Sequence changes in a nanobody against carbonic anhydrase

The target, carbonic anhydrase: MTAPTSPQEAYQLLLQKNEEYVNGSSNSALLTAEKRKDLADNGQHPYAIIVTCADSRVPAEHIFNAGLGELFVIRNAGNVVSDFVLGSVEYGVEHLGCKLVVVLGHTNCGAVGATLAGKPEEGVINSIIREIRTNIGDETGADEAENLNAQVSAQKIAANEIVKEFIEAGKVAVVAAKYNIETGAVTFL

The starting nanobody, numbered sequentially along its chain: EVQLVESGGGLVKPGGSLRLSCAASGFTGLLYTMAWFRQAPGKEREFVSAINWVGSTKYADSVKGRFTISRDNAKNSLYLQMNSLRAEDTAVYYCAASISGSAYIRESDAYVWGQGTLVTVSS

Modelled complex:
Amino acid sequence: MTAPTSPQEAYQLLLQKNEEYVNGSSNSALLTAEKRKDLADNGQHPYAIIVTCADSRVPAEHIFNAGLGELFVIRNAGNVVSDFVLGSVEYGVEHLGCKLVVVLGHTNCGAVGATLAGKPEEGVINSIIREIRTNIGDETGADEAENLNAQVSAQKIAANEIVKEFIEAGKVAVVAAKYNIETGAVTFL
Amino acid sequence: EVQLVESGGGLVKPGGSLRLSCAASGFTGLLYTMAWFRQAPGKEREFVSAINWVGSTKYADSVKGRFTISRDNAKNSLYLQMNSLRAEDTAVYYCAASISGSAYIRESDAYVWGQGTLVTVSS
Repeated sequence: MTAPTSPQEAYQLLLQKNEEYVNGSSNSALLTAEKRKDLADNGQHPYAIIVTCADSRVPAEHIFNAGLGELFVIRNAGNVVSDFVLGSVEYGVEHLGCKLVVVLGHTNCGAVGATLAGKPEEGVINSIIREIRTNIGDETGADEAENLNAQVSAQKIAANEIVKEFIEAGKVAVVAAKYNIETGAVTFL
Repeated sequence: EVQLVESGGGLVKPGGSLRLSCAASGFTGLLYTMAWFRQAPGKEREFVSAINWVGSTKYADSVKGRFTISRDNAKNSLYLQMNSLRAEDTAVYYCAASISGSAYIRESDAYVWGQGTLVTVSS
């Protein structure tokens, strides 16, 4: 695999790798002890940052048929943006040279569903629900809400001052996408 | 700095067609989402259509089936083919660009705007 040199190449590589996953192809050679040793000695150079849900059905490295060191993965319930998420994205963009940031939502998202249901919750989980509600506004459809949540989150990341500088320089792009947990396919939004 | 310049506006009879263009300059990267908005006299500016860098599109309900957005990334140009024009399509049409790659774009998400081109649909 040739490392992408642009956001557009990184996008095409993610598409190709997701197609491999959907078609049942895998490359176990990317998960070897030799690869672990190489990364320990020479460091990581991921080509893409994936901001996605912590949902156990949404494992970014499997979805994009990725080997060790290829993706920089940030996860939380509902794939929402916090200062910790933004700081992690800044690090991957500025210090690791990632070419693409993907906010990857998914079908059957429990956090979006809980937000739409509107039932009272106790605890700090409400910080997630409030963030999702802010992102989706008055939307009531689950599919549309999942899309908006990812898209608005991508907009928040793109508006970050450091990330924006890299976008304007042509070094990184920030996009939204949606994983279908049944088919395995990723659609870019 | 990025500059957007619209062209192709004019006077056209109802049922007619126009093709708007928007040329982008001063940008060293890729314009990730480009959009058309319009503003009729006395009304708020409203979304018309957007297309992101990979070709995903969105249209306002009022123009679906009549307008087609397209872009040429090599030329940094945006186009709007407007068919079956109606009097209510009369407006100043603005080109806009966003730094987000989402085809969903609100007026507040645009960071650069063109000067606008007038489209008048009348008998």

Every structure and binding outcome described here was computed rather than measured.

The first candidate combined G29Y in CDR1 with W53Q in CDR2, and it underperformed the starting design in silico. The binder's Gly29 had only grazed the target, whereas Trp53 had rested against target Gln8, Tyr11 and Val175. The candidate could not be placed reliably. Trading a broad indole for a polar amide plausibly cost packing, though the new tyrosine may have contributed.

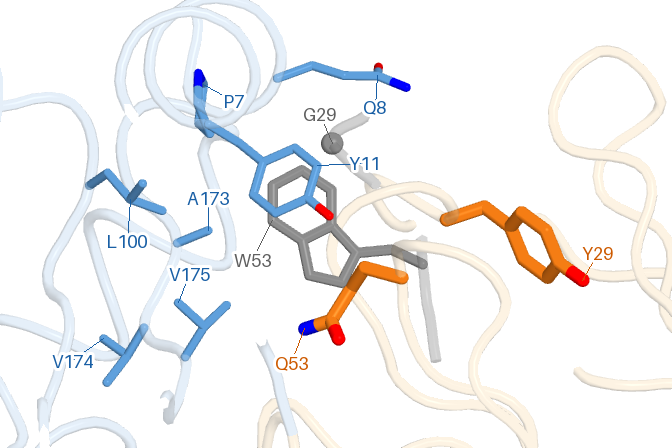
W53Q and G29Y overlaid on the earlier pose, with old side chains in gray, new ones in orange and target residues, including Gln8, Tyr11 and Val175, in blue. In every panel, a dashed line is a polar contact in that particular model; some don't hold up in repeat predictions, and the text doesn't count them.

Pairing I99F with D109A, both in CDR3, was predicted to impair binding. Ile99 had sat among the target's helical residues Ala158, Lys164 and Ile167, and Asp109 had hydrogen-bonded to target Gln155. No dependable pose emerged, so the bulkier ring and the missing carboxylate both remained suspects.

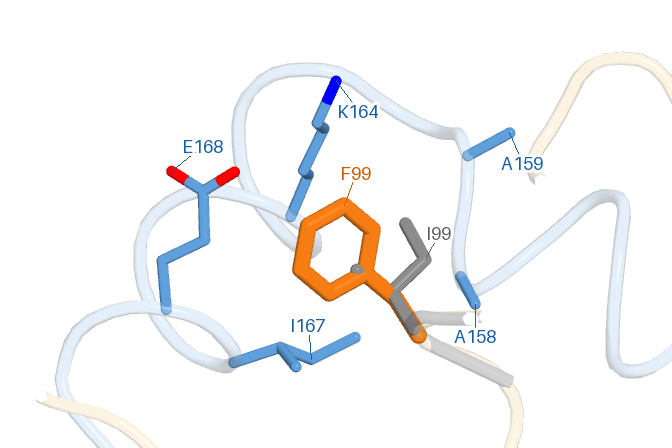
I99F beside target Ala158, Lys164, Ile167 and Glu168.

L31F in CDR1 was predicted to be highly advantageous, and this candidate became the incumbent, the design on which further changes were made. Leu31 had made no consistent contact, but the phenylalanine reached target Pro7, Gln8, Ala173 and Val175, probably covering a largely nonpolar patch where helix meets strand. The binder's Trp53 and Ser100 gained hydrogen bonds to the target backbone at Leu189 and Val174, respectively, while its Asn52 and Tyr104 lost their hydrogen bonds.

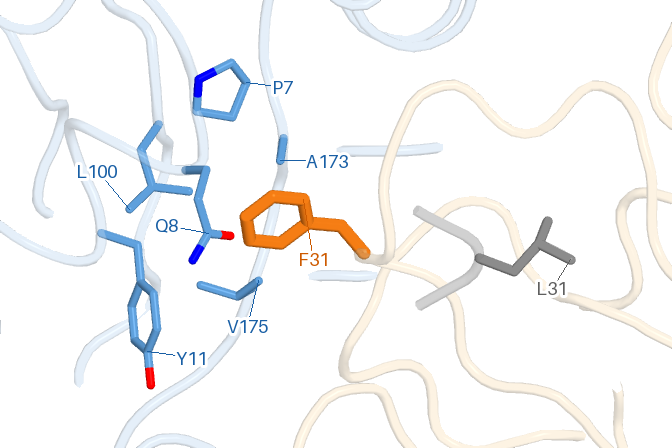
L31F with target Pro7, Gln8, Ala173 and Val175, the old binder overlaid on the new pose.

With I99F and S102Q in CDR3, the next candidate badly underperformed the incumbent in silico. Ser102 had hydrogen-bonded to the backbone of target Ala176 and Leu189; glutamine lay against target Gln151 and Gln155 instead. Phe99 kept target Ile167 but exchanged Ala158 and Lys164 for Glu168. The binder shifted, and its Ser100 and Gly101 lost their bonds to target Val174, suggesting that the bulkier loop no longer fitted along that strand.

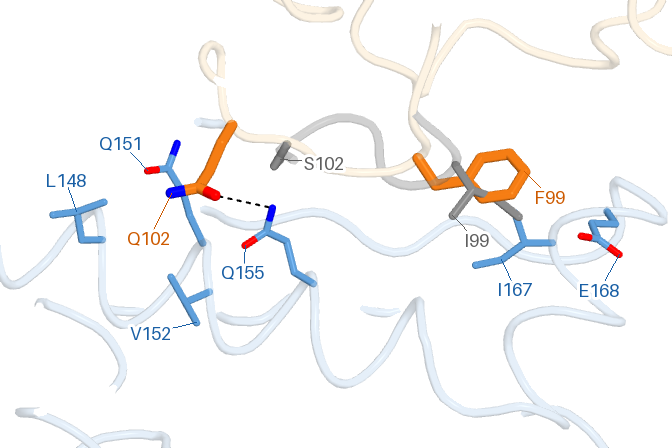
S102Q and I99F with target Gln151, Gln155, Ile167 and Glu168, the old binder overlaid on the new pose.

W53L in CDR2 with R106I in CDR3 was predicted to be severely damaging. Trp53 had covered target Tyr11, Val175 and Phe188 and bonded to the Leu189 backbone, while Arg106 had merely brushed target Val152. No convincing complex was obtained. Leucine offers neither the indole's area nor its hydrogen-bond donor, making it the likelier, though unproven, cause.

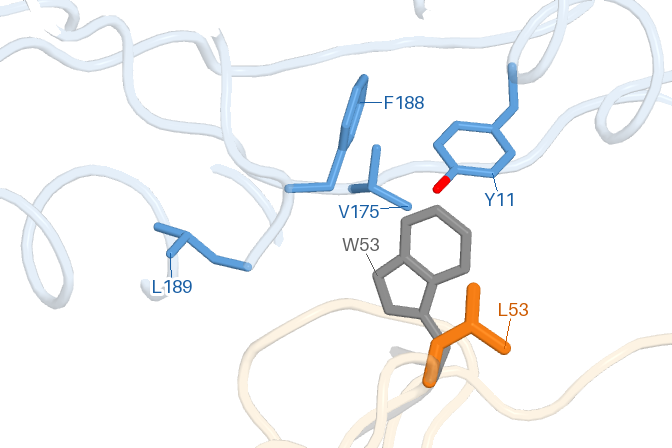
W53L overlaid on the earlier pose, near target Tyr11, Val175, Phe188 and Leu189.

The CDR2 changes N52Y and V54I were predicted to impair binding greatly. Both original residues had been marginal contacts. Ile54 now leaned on target Tyr11, but Tyr52 found no lasting partner. Farther away, binder Ile99 left target Ala158 and binder Ser100 lost its bond to target Val174, so the harm may have been indirect.

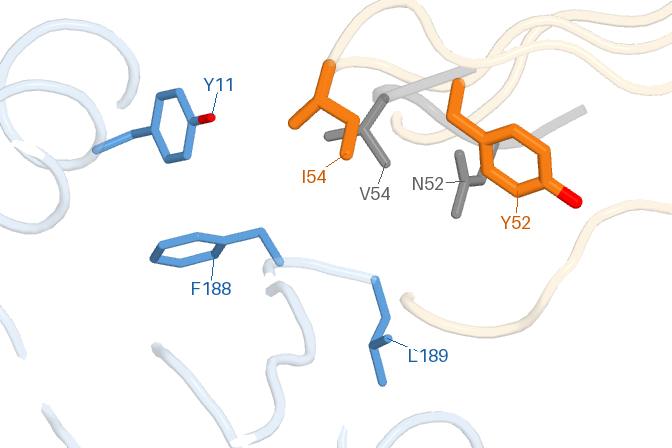
V54I and N52Y near target Tyr11, Phe188 and Leu189.

A candidate carrying S102Y and R106K in CDR3 underperformed in silico. Like glutamine before it, Tyr102 gave up serine's hydrogen bonds and lay against the target helix, here at Leu148, Gln151 and Gln155. Lys106 made no stable contact. The bonds from binder Ser100 and Gly101 to target Val174 vanished again, strengthening the suspicion that a large residue at 102 pried the loop off the strand.

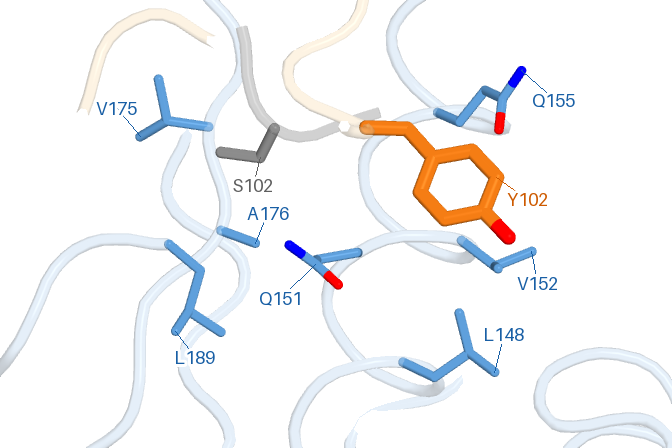
S102Y among target Leu148, Gln151, Gln155, Val175 and Ala176.

I99R and S102V, both in CDR3, were together predicted to improve binding and were carried forward. Arg99 kept isoleucine's contacts with target Lys164 and Ile167 and added a salt bridge to Glu168, which may have offset the nearby positive charge of Lys164. Val102 lost serine's hydrogen bonds but fitted against target Gln151 and Val175, apparently compact enough to leave binder Gly101 paired with target Val174. The binder's Asn52 and Ser56 also gained bonds to the target backbone. Neither change could be credited alone.

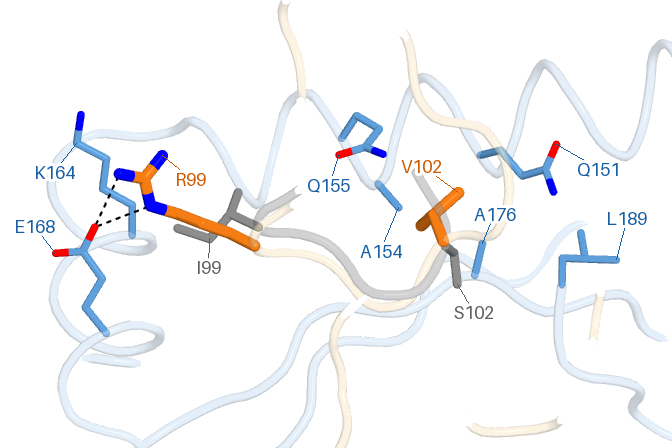
S102V and I99R with target Gln151, Lys164, Glu168 and Ala176.

On its own, G101L in CDR3 was predicted to be very damaging. Gly101 had formed a main-chain hydrogen bond with the backbone of target Val174. Leucine touched target Val175 instead, and the binder moved. Having no side chain probably let glycine approach the strand closely, and extra hydrophobic contact seemed a poor substitute.

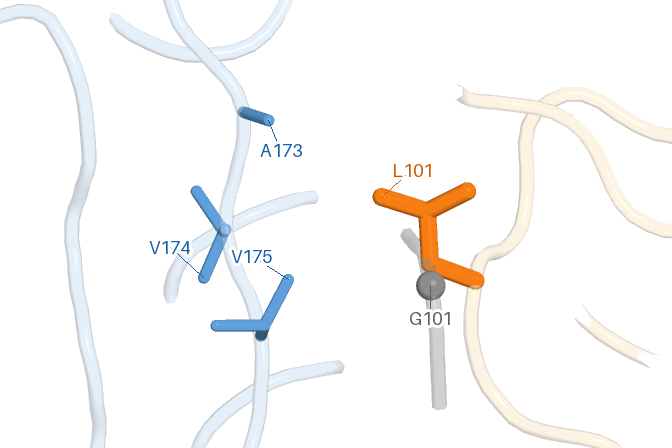
G101L beside target Ala173, Val174 and Val175.

Combining R106I and D109A in CDR3 gave a candidate that underperformed by a wide margin in silico. Position 106 stayed peripheral, while alanine lost the aspartate's contact with target Gln155, and binder Ser56 lost its bond to target Phe188. These modest differences did not readily explain so large a drop. The two charged residues may have helped to shape the loop.

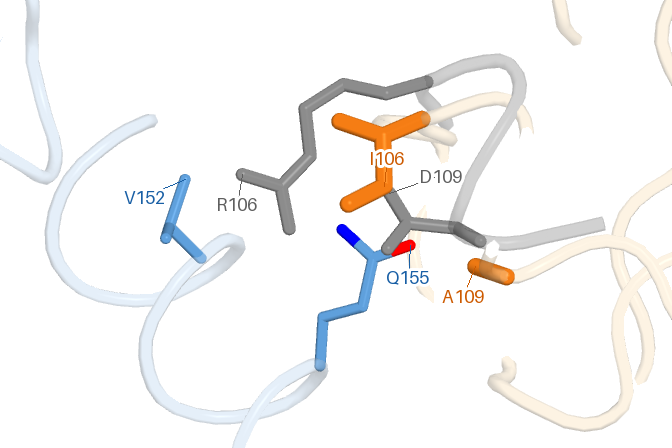
R106I and D109A near target Val152 and Gln155.

S98H in CDR3 was predicted to impair binding sharply. Serine and histidine alike only skimmed target Gln155, but nearby the binder's Ser100 lost its hydrogen bond to that residue and its Val102 came away from target Val175. The larger ring probably disturbed the arrangement of its neighbours in the loop.

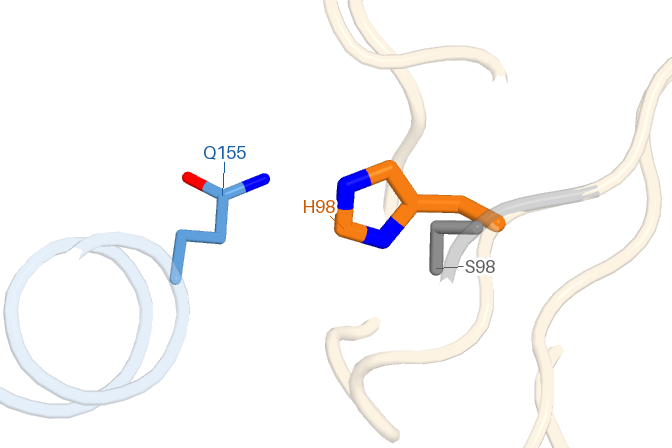
S98H next to target Gln155.

The candidate with F31V in CDR1 and S56M in CDR2 outperformed the incumbent in silico and replaced it. Val31 gave up phenylalanine's contacts with target Pro7, Gln8, Tyr11 and Ala173, but binder Tyr32 now reached target Ile167 and Ala173, and binder Trp53 extended to Pro7. Met56 traded serine's hydrogen bond to the target backbone for packing against Phe188 and Leu189. Neighbouring aromatics seemingly took over the once valuable role of Phe31 while methionine added nonpolar contact, although the two changes were not tested separately.

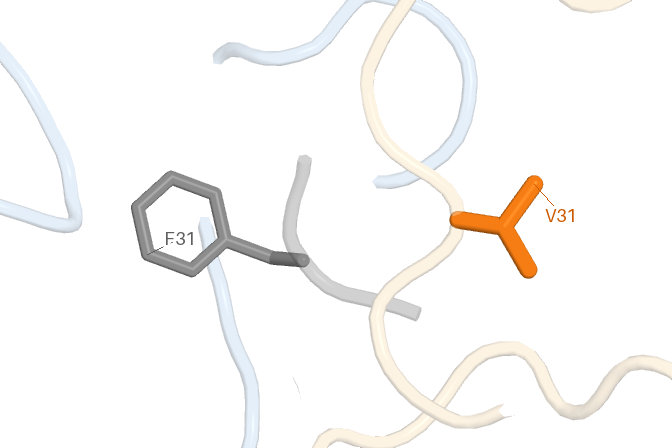
F31V, with the old binder overlaid on the new pose.

Y32D in CDR1 together with S98M in CDR3 was predicted to be strongly damaging, and the binder could not be positioned with confidence. Tyr32 had lain on target Ile167 and Ala173, a nonpolar surface ill suited to a carboxylate. Ser98 had scarcely met the target, but the earlier histidine result suggested that enlarging it could also have hurt.

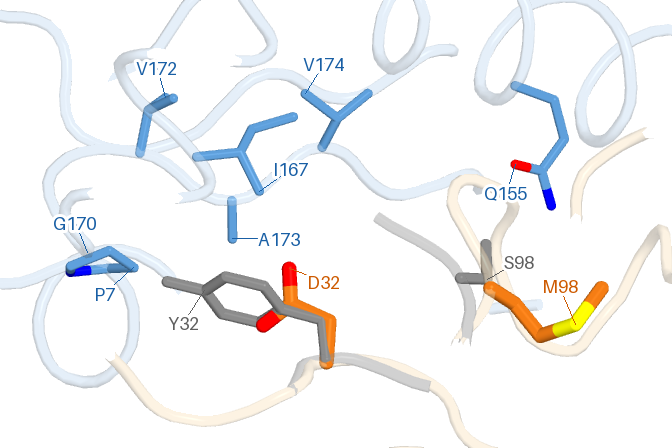
Y32D and S98M overlaid on the earlier pose, with target Gln155, Ile167 and Ala173.

For N52D in CDR2 plus S100M in CDR3, the prediction was a large impairment of binding. Asn52 had only just reached target Leu189, whereas the binder's Ser100 had hydrogen-bonded to target Gln155. Methionine removed that hydroxyl and added bulk beside binder Gly101, but without a trustworthy pose its effect could not be told from that of the new charge.

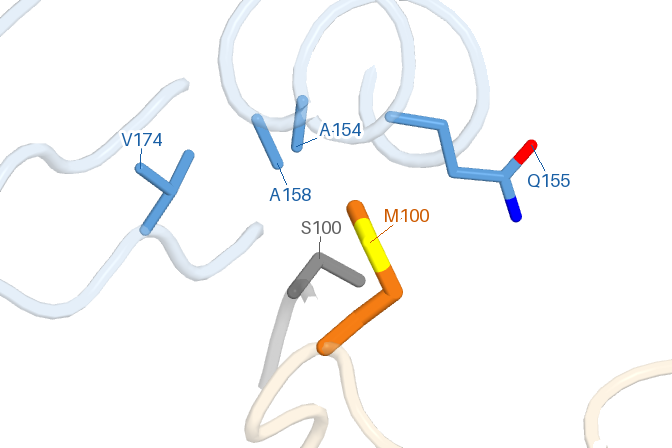
S100M among target Ala154, Gln155, Ala158 and Val174.

Y32D was then paired with R106I, and the candidate heavily underperformed in silico. The changes removed the ring that had covered target Ile167 and Ala173 and an arginine that by now rested on target Val152. Again no reliable pose resulted. Each change had already appeared in a losing pair, so neither could be singled out.

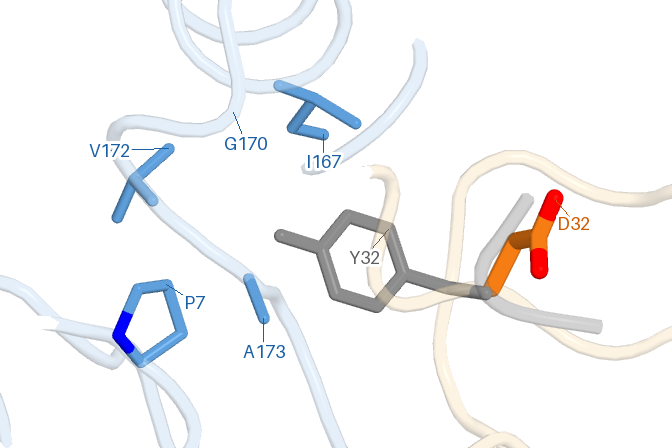
Y32D near target Pro7, Ile167 and Ala173.

W53I in CDR2 and Y104V in CDR3 were jointly predicted to be highly damaging. In the incumbent, Trp53 had spanned the target's Pro7, Gln8, Tyr11, Leu100, Ala173 and Val175, while Tyr104 had made only glancing contact around target Gln151. The candidate's placement was uncertain, but isoleucine could hardly have filled the space left by the indole.

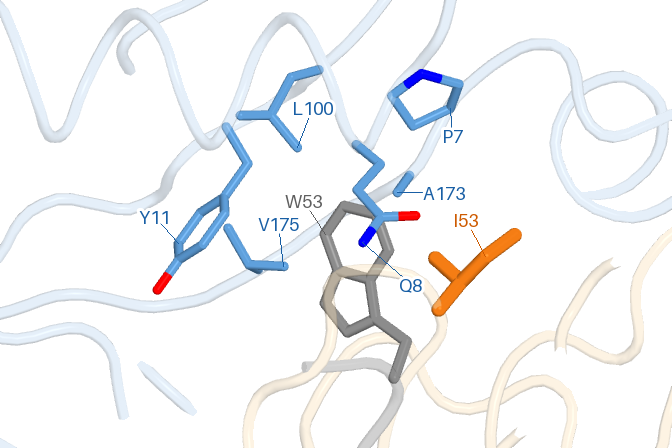
W53I surrounded by target Pro7, Gln8, Tyr11, Leu100, Ala173 and Val175.

The adjacent CDR2 changes W53F and V54F produced a candidate that greatly underperformed in silico. Of tryptophan's broad footprint on the target, Phe53 retained only Gln8. Phe54 kept valine's contact with target Tyr11 and added Val175, and binder Val31 picked up target Pro7 and Ala173 as binder Tyr32 lost the latter. Two smaller rings apparently did not replace one well-seated indole.

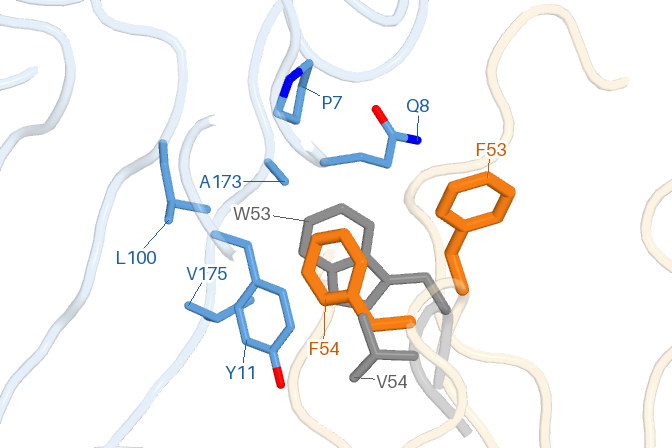
W53F and V54F with target Gln8, Tyr11, Ala173 and Val175.

L30R in CDR1 was predicted to impair binding severely. Leu30 had made no persistent contact, and arginine only grazed target Glu168 and Gly170, without forming a salt bridge. The contacts did not explain this result.

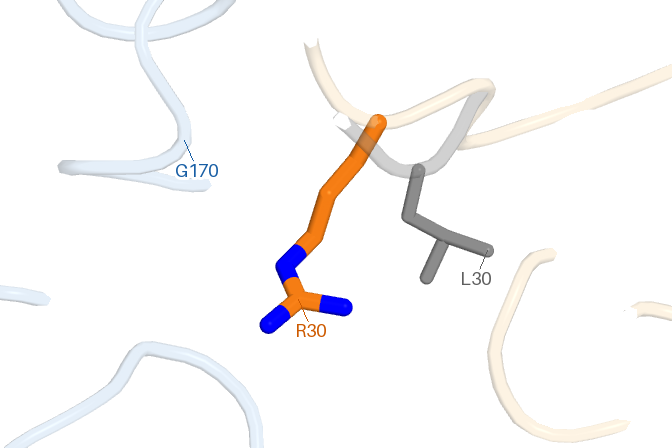
L30R near target Gly170.

The best design overall was the incumbent carrying L31V (by way of phenylalanine), S56M, I99R and S102V. It far outperformed the starting design in silico, and its interface was predicted with confidence.

Its sequence: EVQLVESGGGLVKPGGSLRLSCAASGFTGLVYTMAWFRQAPGKEREFVSAINWVGMTKYADSVKGRFTISRDNAKNSLYLQMNSLRAEDTAVYYCAASRSGVAYIRESDAYVWGQGTLVTVSS

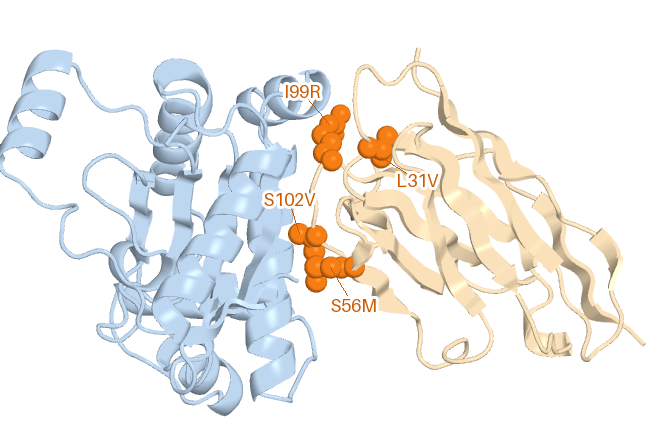
The whole final complex, with the target in pale blue, the binder in pale orange and side chains that differ from the start as orange spheres.

Taken together, the predictions favored a binder that covered the target's nonpolar surface with CDR1 and CDR2 and laid CDR3 against its backbone. Tryptophan at binder position 53 made the broadest contact, bridging the target's Pro7 to Tyr11 helix and its Ala173 to Val175 strand, and every candidate that replaced it lost ground, though always alongside another change. An engaged aromatic in CDR1 was also favored, first Phe31 and later Tyr32 on target Ile167 and Ala173. Hydrophobic side chains extended the patch, with binder Val54 on target Tyr11 and binder Met56 on target Phe188 and Leu189.

In CDR3, the favored pattern was a long, positive side chain at 99 reaching target Glu168, set among small residues. These were serine at 98, serine at 100 bonding to target Gln155, a compact valine at 102, and Gly101 and Ala103, whose backbones paired with target Val174 and Leu189. The binder's Arg106 and Asp109 met the target helix at Val152 and Gln155 and seemed best retained. The clearest things to avoid, each shown by a single change, were leucine at 101, histidine at 98 and arginine at 30. Paired changes argued, less directly, against bulk at 100 or 102, phenylalanine at 99, aspartate at 32 and anything smaller than tryptophan at 53.